A binder for this flavodoxin domain-containing protein from Eubacteriales faces a chemically mixed site. Helices, a strand and loops present acidic and basic side chains alongside nonpolar ones and backbone peptide groups, and any polar group that is covered must give up some of its water. Every structure and binding outcome here comes from computation, and none from measurement.

Target sequence: METMIAYSSTHGSAAECAGWLQQMLNGAEIVDLKKRTVDPSPFDCVILGSSVYGGQIQQEVRSYCKRYLGILLQKPLGIYLTCLSREEAEIRRYLESGFPAELAGHLTSFCAPGGAIYFTKMNFLERNISKLLLNRFLKSQGEQTDGKTDYVSLSKEKMKEFAERMTEWEKVPR

Starting binder, a nanobody: DVQLQASGGGSVQAGGSLRLSCVASQNINRFVNMGWYRQVPGSQRERVALISKGSTKYAGSVEGRFTISRDNAKNSIYLQMNNLKPEDSAVYYCRADFLTDYWGQGTQVTVSS

In silico complex, binder last:
């Protein structure tokens, strides 16, 4: 069983989750879509990952789905999105606006393991924008960020559950 | 909050048929998939069938005998179970998935030889 994990992220949250998945799946092939494109045809299972930035999934993931739509529809497909939002309606909107409806209706599993803001990897403008966004998110909890310390709320346990769901149906081809 | 109500279980002789129903308290289009699982006491829940808007999947042990379907207008999924065998006896649970798992209470299926 060969699994491909193709992802794109601006600051690394989707990459971190891809690394976790590779370990959990005992050697999936990881593809950073910002660096290269790989034809999914040789793989038995595909997982697509994207960070959400500015309310939108990464363009490289959008382009990949468009390019390989027909092949992806013939394979078990999982999607994960890294984002700060915990609201179902908002996360559903990211999925539905970001992916062709045919793929969103084809999923074996879907995961939103949380998000991260890697302030230490950002330029000045990115840090200020991200500080405002994170403070807005934290306001309901009575908390603030200083805009300097990385904020990581990614759930390895949710990614483990996602990996298990992706393999649940793969033991023996029909 | 999402509630799933499973029904349609019962007792039947081997070779018989049953139809399970699962009604969701909300629009089922909100979920990426729904499905049926079954459990015999002392064992893990095992997969039976999965349905999304565009595809279905079946465990090998039930393929060709069971059919999963959905009715968006009734916010329901169904499992038509034909040619039932004693090893199909279990509590059947419906499941819906988006971000978290939602489970029904289960319905008992008993198949006697």
């Amino acid at each position: 069983m060969e699994t491909m994990i193709a992802y794109s992220s601006t600051h690394g949250s989707a990459a971190e989750c891809a690394g976790w998945l590779q370990q959990m799946l005992n050697g999936a092939e990881i593809v950073d879509l910002k660096k290269r494109t790989v034809d999914p045809s040789p793989f038995d299972c595909v997982i697509l990952g994207s960070s959400v930035y500015g309310g939108q999934i990464q363009q490289e993931v959008r382009s990949y789905c468009k390019r390989y739509l027909g092949i992806l529809l013939q394979k078990p497909l999982g999607i994960y999105l890294t984002c700060l939002s915990r609201e179902e309606a908002e996360i559903r909107r990211y999925l539905e606006s970001g992916f062709p409806a045919e793929l969103a209706g084809h999923l074996t599993s879907f995961c939103a393991p949380g998000g991260a803001i890697y302030f230490t990897k950002m330029n000045f403008l990115e840090r200020n924008i991200s500080k405002l966004l994170l403070n807005r998110f934290l306001k309901s909890q009575g908390e603030q960020t200083d805009g300097k310390t990385d904020y990581v709320s990614l759930s390895k346990e949710k990614m483990k559950e996602f990996a298990e769901r992706m393999t649940e149906w793969e033991k023996v081809p029909r | 909050d999402v509630q799933l109500q499973a029904s349609g279980g019962g007792s039947v002789q081997a070779g018989g048929s049953l139809r399970l129903s699962c009604v969701a308290s909300q629009n089922i289009n909100r979920f990426v998939n729904m499905g049926w699982y079954r459990q015999v006491p002392g064992s893990q829940r095992e997969r039976v069938a999965l349905i999304s808007k565009g595809s279905t999947k079946y465990a090998g042990s039930v393929e060709g005998r069971f059919t999963i379907s959905r009715d968006n207008a009734k916010n329901s999924i169904y499992l038509q179970m034909n040619n039932l065998k004693p090893e199909d006896s279990a509590v059947y649970y419906c499941r819906a998935d988006f971000l978290t798992d939602y489970w029904g209470q289960g319905t008992q299926v008993t198949v006697s030889s």

Mutations are always in the binder. Each variant is compared with the reference, the best design up to that point.

## K57V

In complex with the target, the K57V variant is predicted to lose affinity. In CDR2, the lysine lies against target W169. Valine keeps that contact and adds target K171, but the pose shifts, parting binder R47 from target W169 and binder F98 from target I91. The cost may lie in this wider rearrangement.

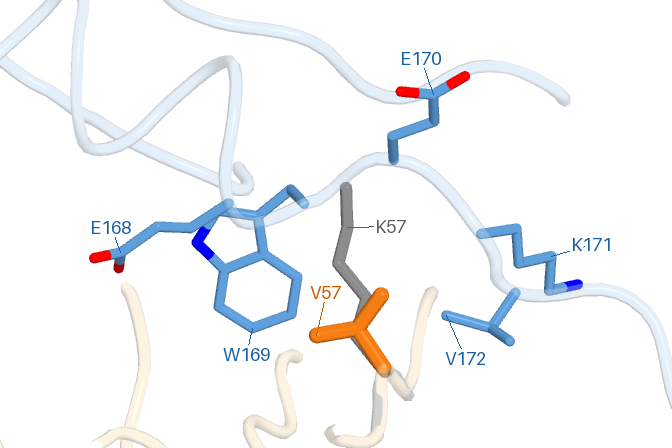
K57V near target W169 and K171, with the old binder laid onto the new pose, the old side chain gray, the new one orange and target residues blue. Each close-up shows one of several predicted models, with close polar atoms joined by dashes; the text goes by what most predictions agree on, which may be fewer bonds.

## F98L

Variant F98L, modelled against the target, shows a loss in affinity. The CDR3 phenylalanine rests against target E88, I91, R92 and F110, whereas leucine reaches only E88. Nonpolar character alone seems insufficient without the broad face of the ring.

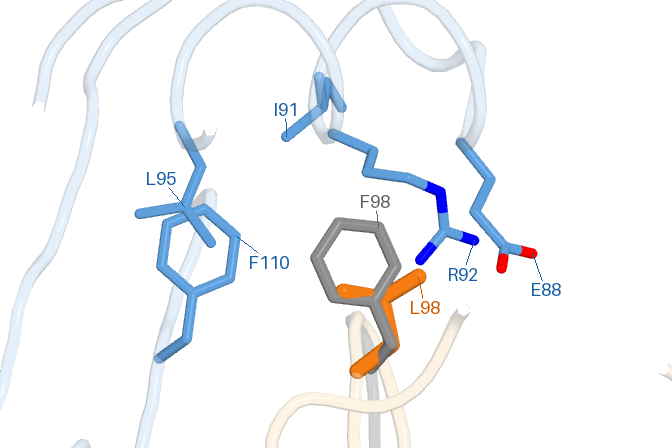
F98L beside target E88, I91, R92 and F110.

## F98N

F98N is worth a look, because it is predicted to impair binding severely. A small polar amide replaces the ring that spans four target residues. The variant cannot be placed reliably, so its contacts are unknown, but loss of nonpolar packing is a plausible cause.

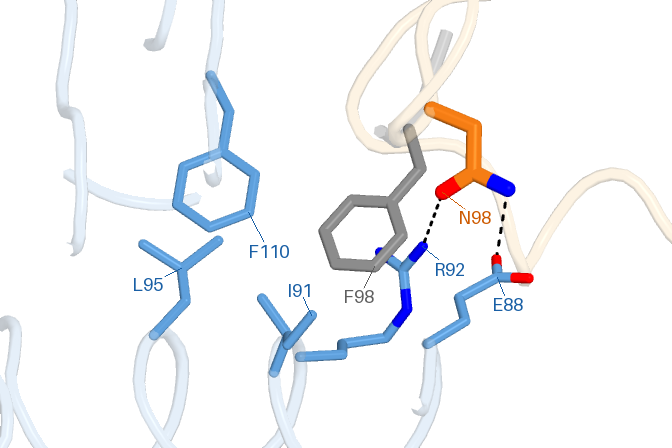
F98N with target E88, I91, R92 and F110.

## V32A

V32A is computed to be an affinity-reducing change. The CDR1 valine sits against target L107 and F110, which alanine only grazes. Removing two methyl groups probably leaves this hydrophobic patch loosely covered.

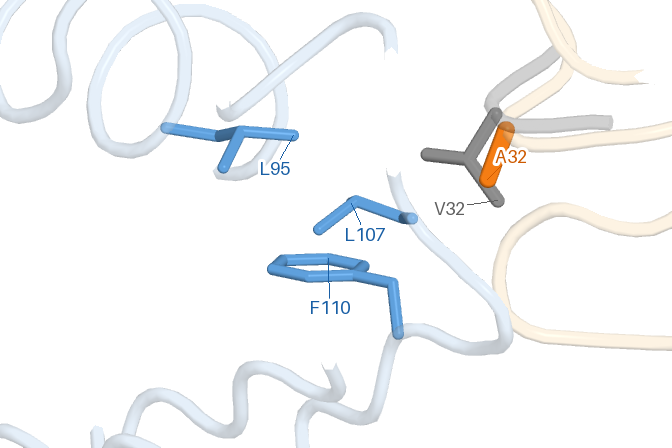
V32A facing target L95, L107 and F110.

## N33T

Variant N33T brings a predicted gain in affinity. The CDR1 asparagine hydrogen-bonds to the backbone of target T108, while threonine packs against that residue instead. A compact, branched side chain may fit well enough to outweigh the lost bond. N33T is carried forward into the reference.

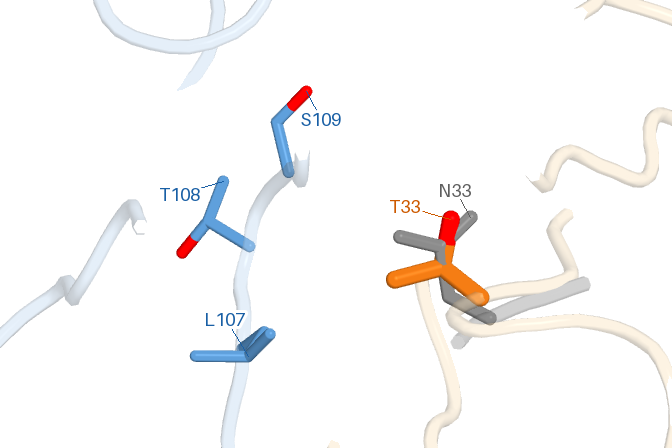
N33T alongside target L107, T108 and S109.

## R95E

R95E leaves predicted binding about where it was. The CDR3 arginine lies against target R165, like charge against like. Glutamate makes a salt bridge instead, and binder Y37 gains a hydrogen bond to the same arginine. The cost of desolvating these groups may cancel the benefit. The reference keeps R95.

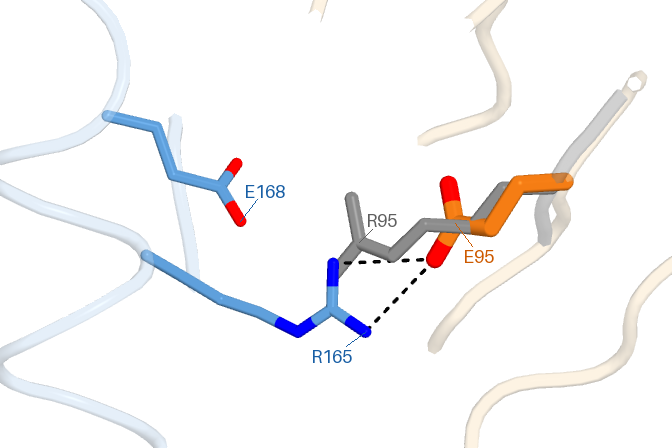
R95E near target R165 and E168.

## S52E

In the modelled complex, S52E is a strongly affinity-reducing change. The CDR2 serine hydrogen-bonds to the backbone of target G105, but glutamate merely brushes the loop from G105 to T108. Binder G54 also loses its backbone bond to G105, and binder F98 its contact with target I91. The longer, charged side chain probably disrupts a close fit.

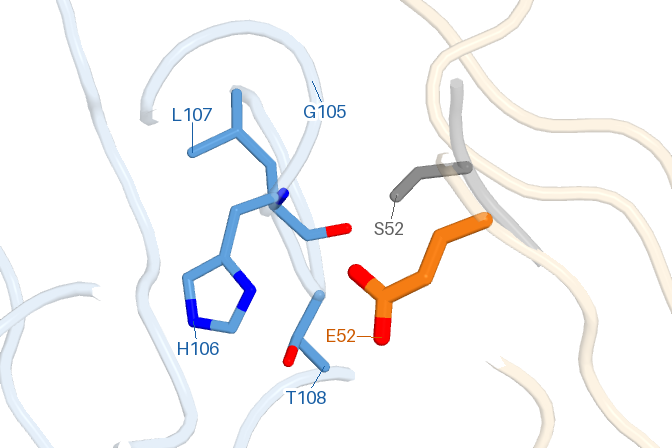
S52E beside target G105, H106, L107 and T108.

## R30Q

Variant R30Q shows a computed loss in affinity. In CDR1, glutamine preserves the backbone hydrogen bond to target R92 and removes the like charge near it, but gives up the salt bridge to target E88. That attraction appears to outweigh the neighbouring repulsion.

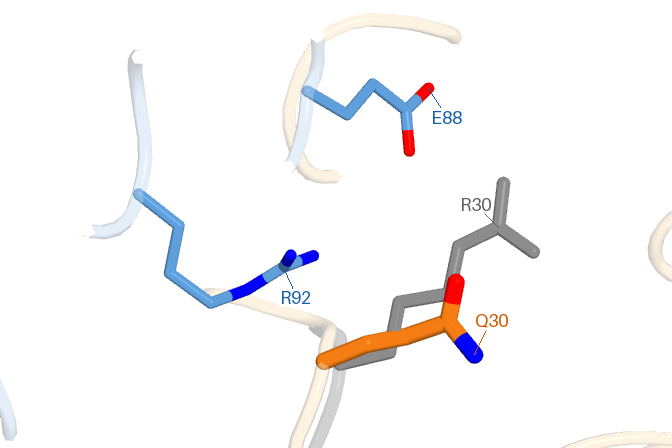
R30Q with target E88 and R92.

## L99G

L99G is expected to impair binding greatly. The CDR3 leucine covers target E88, I91 and F110, while glycine makes only glancing contacts around F110. A new hydrogen bond from binder D97 to target S109 comes with a close approach of two acids, binder D101 and target E161. Lost packing and a more flexible loop probably dominate.

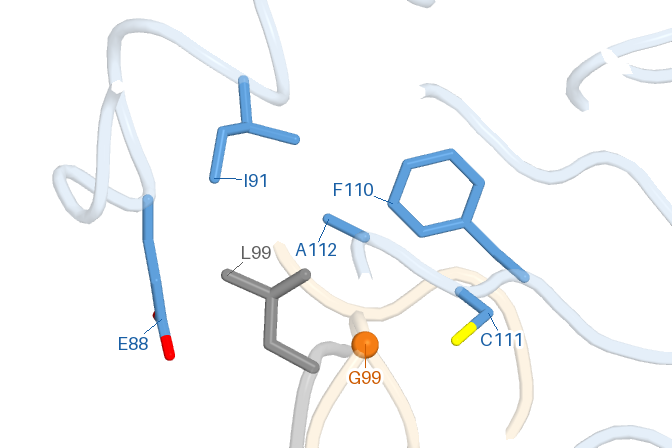
L99G near target E88, I91, F110 and A112.

## S52D

S52D is predicted to be a sharply affinity-reducing change. Aspartate trades serine's bond to target G105 for packing against G105 and H106 and hydrogen bonds to the backbone of H106 and L107. These contacts do not explain the loss. As with glutamate, confining a charge against this target loop may be costly.

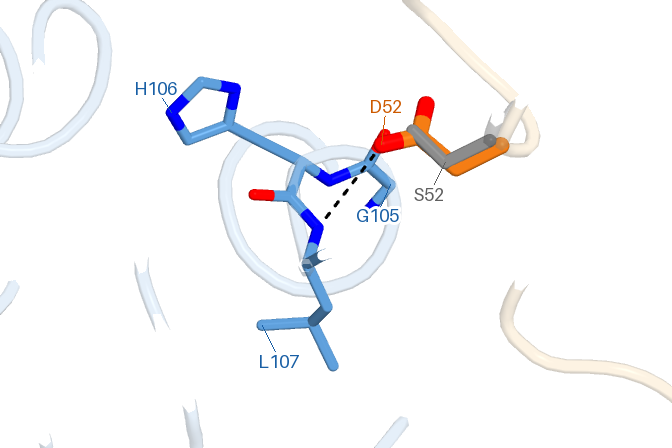
S52D beside target G105, H106 and L107.

## V32A and L99Y

The variant pairing V32A with L99Y shows a large loss in modelled affinity. Alanine again surrenders valine's packing, and tyrosine leaves target F110 to lie against R86, E88, I91 and A112. The pose shifts, breaking the hydrogen bond from binder Y37 to target E168 and the salt bridge from binder D101 to target R165. The milder effect of V32A alone suggests that tyrosine adds to the damage, though L99Y is not tested separately.

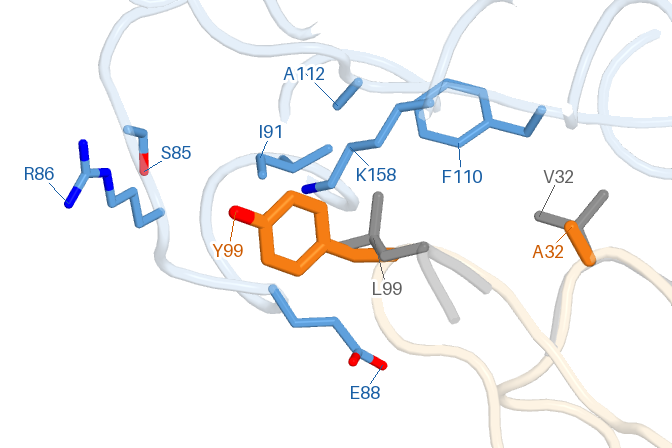
L99Y and V32A with target R86, E88, I91, F110 and A112.

## T100E

T100E is worth a look, because it improves predicted binding. The CDR3 threonine has no persistent target contact, whereas glutamate just reaches target K158. Binder K57 also gains packing against target V172. No salt bridge forms at the mutated position, so longer-range attraction to K158 is only a possible explanation. T100E joins N33T in the reference.

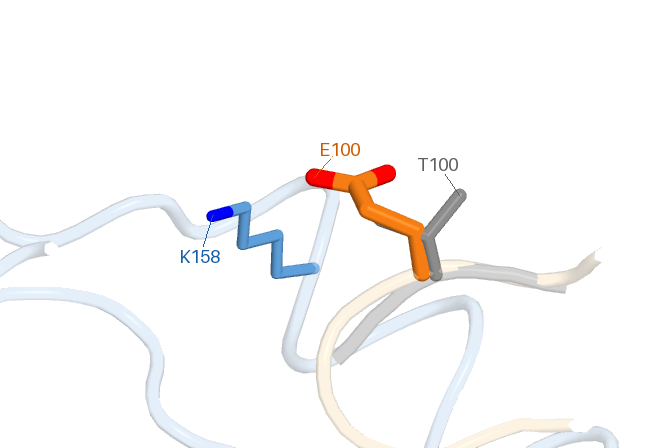
T100E near target K158.

## R30L and Y58H

Together, R30L and Y58H are computed to reduce affinity. Leucine keeps the backbone bond to target R92 and packs against it, but cannot pair with target E88. In CDR2, histidine retains tyrosine's faint contact with target W169 but not V172, which binder K57 also leaves. The missing salt bridge echoes R30Q, although the two mutations' effects cannot be separated.

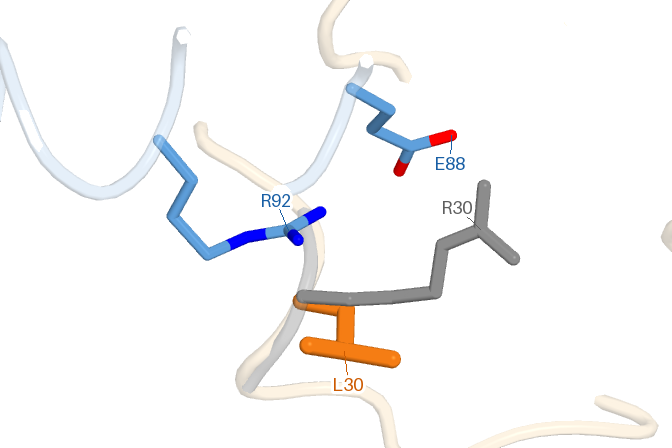
R30L with target E88 and R92.

## F98Y

Variant F98Y brings a large predicted loss in affinity. Tyrosine hydrogen-bonds to the backbone of target E88 and R92 and keeps most of phenylalanine's packing, but loses target I91. Elsewhere, new CDR3 salt bridges to target K158 and R165 accompany lost CDR2 contacts with target H106 and V172. The added hydroxyl may push the ring out of its nonpolar seat.

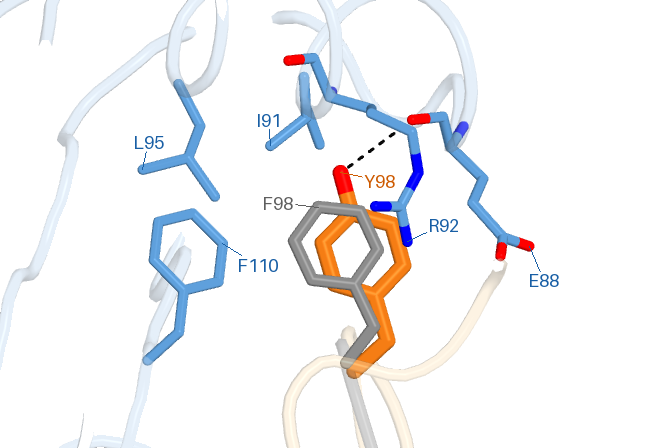
F98Y among target E88, I91, R92 and F110.

## L50P and E100N

Combining L50P with E100N is expected to impair binding severely. In CDR2, proline abandons leucine's packing against target T108 and W169, while asparagine loses glutamate's light contact with target K158. Binder T33 also loses packing against T108, and framework residues Y37 and R47 lose interactions with target E168. Proline may distort the binder's backbone, but neither mutation is isolated.

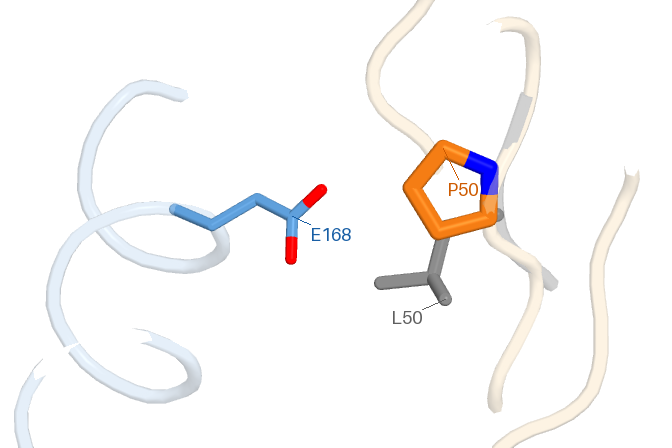
L50P near target E168, with the old binder laid onto the new pose.

## D101L

In the modelled complex, D101L is roughly affinity-neutral. This CDR3 position exchanges a salt bridge with target R165 for packing against it. Binder D97 now pairs with R165, and binder R95 with target E168, so neighbouring charges may compensate. The reference keeps D101.

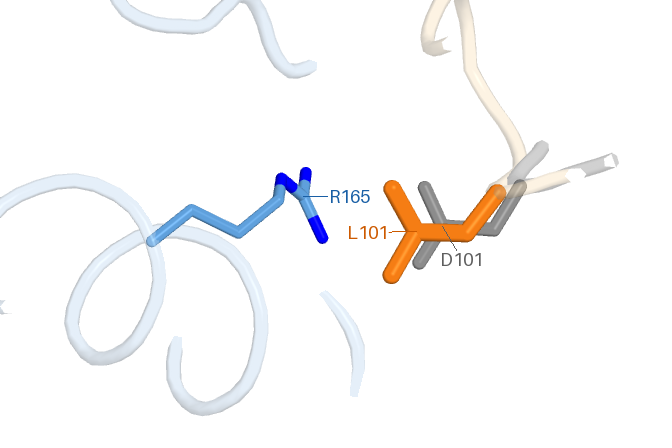
D101L beside target R165.

## G54Y and K57G

The variant carrying G54Y and K57G shows a predicted gain in affinity. In CDR2, tyrosine preserves the backbone bond to target G105 and adds packing against E102 and G105. Glycine only skims target W169 and V172, where lysine rested, and binder T33 gains hydrogen bonds to the backbone of target L107 and T108. Added aromatic surface, a freer backbone or both could be responsible. Both mutations are carried forward.

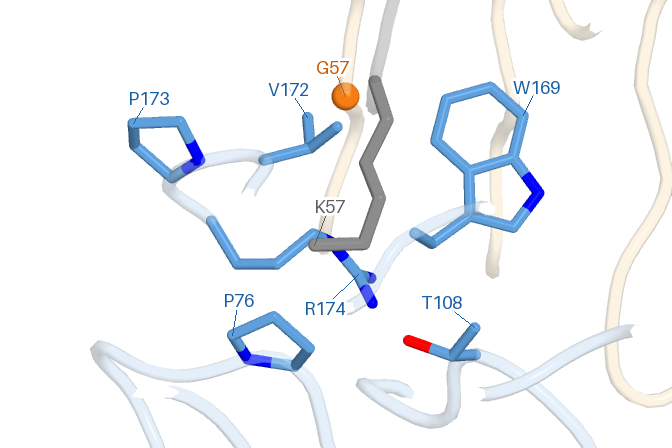
K57G near target W169, V172, P173 and R174.

## The design and its site

The best design combines N33T, G54Y, K57G and T100E. It is predicted to bind far better than the starting nanobody, and its interface is modelled with confidence.

Final sequence: DVQLQASGGGSVQAGGSLRLSCVASQNINRFVTMGWYRQVPGSQRERVALISKYSTGYAGSVEGRFTISRDNAKNSIYLQMNNLKPEDSAVYYCRADFLEDYWGQGTQVTVSS

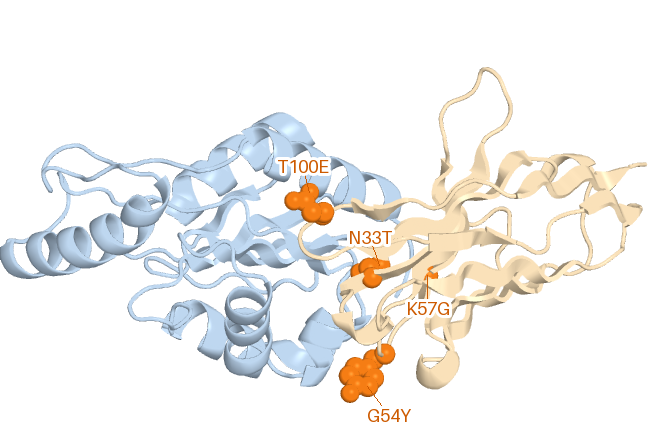
The whole final complex, with the target pale blue, the binder pale orange and the side chains that differ from the start as orange spheres.

The predictions favor a closely fitted nonpolar core, with binder V32, F98 and L99 covering target I91, L107 and F110. Phenylalanine outperforms every replacement tried at position 98, and shrinking position 32 or 99 is costly. Beside this core, they favor arginine at binder position 30 to pair with target E88, and threonine at 33 against target T108.

At the target's G105 loop, they favor small, neutral serine at binder position 52, with Y54 and G57 supported only as a pair. Binder Y37, R47 and L50 cover target E168 and W169, though none is tested alone. Glutamate is preferred to threonine at binder position 100, near target K158, while positions 95 and 101 tolerate the changes tried.

The predictions argue against acids at binder position 52 and, less certainly, proline at 50 or tyrosine at 99. On this surface, an added hydrogen bond or salt bridge is not expected to repay lost packing in the core.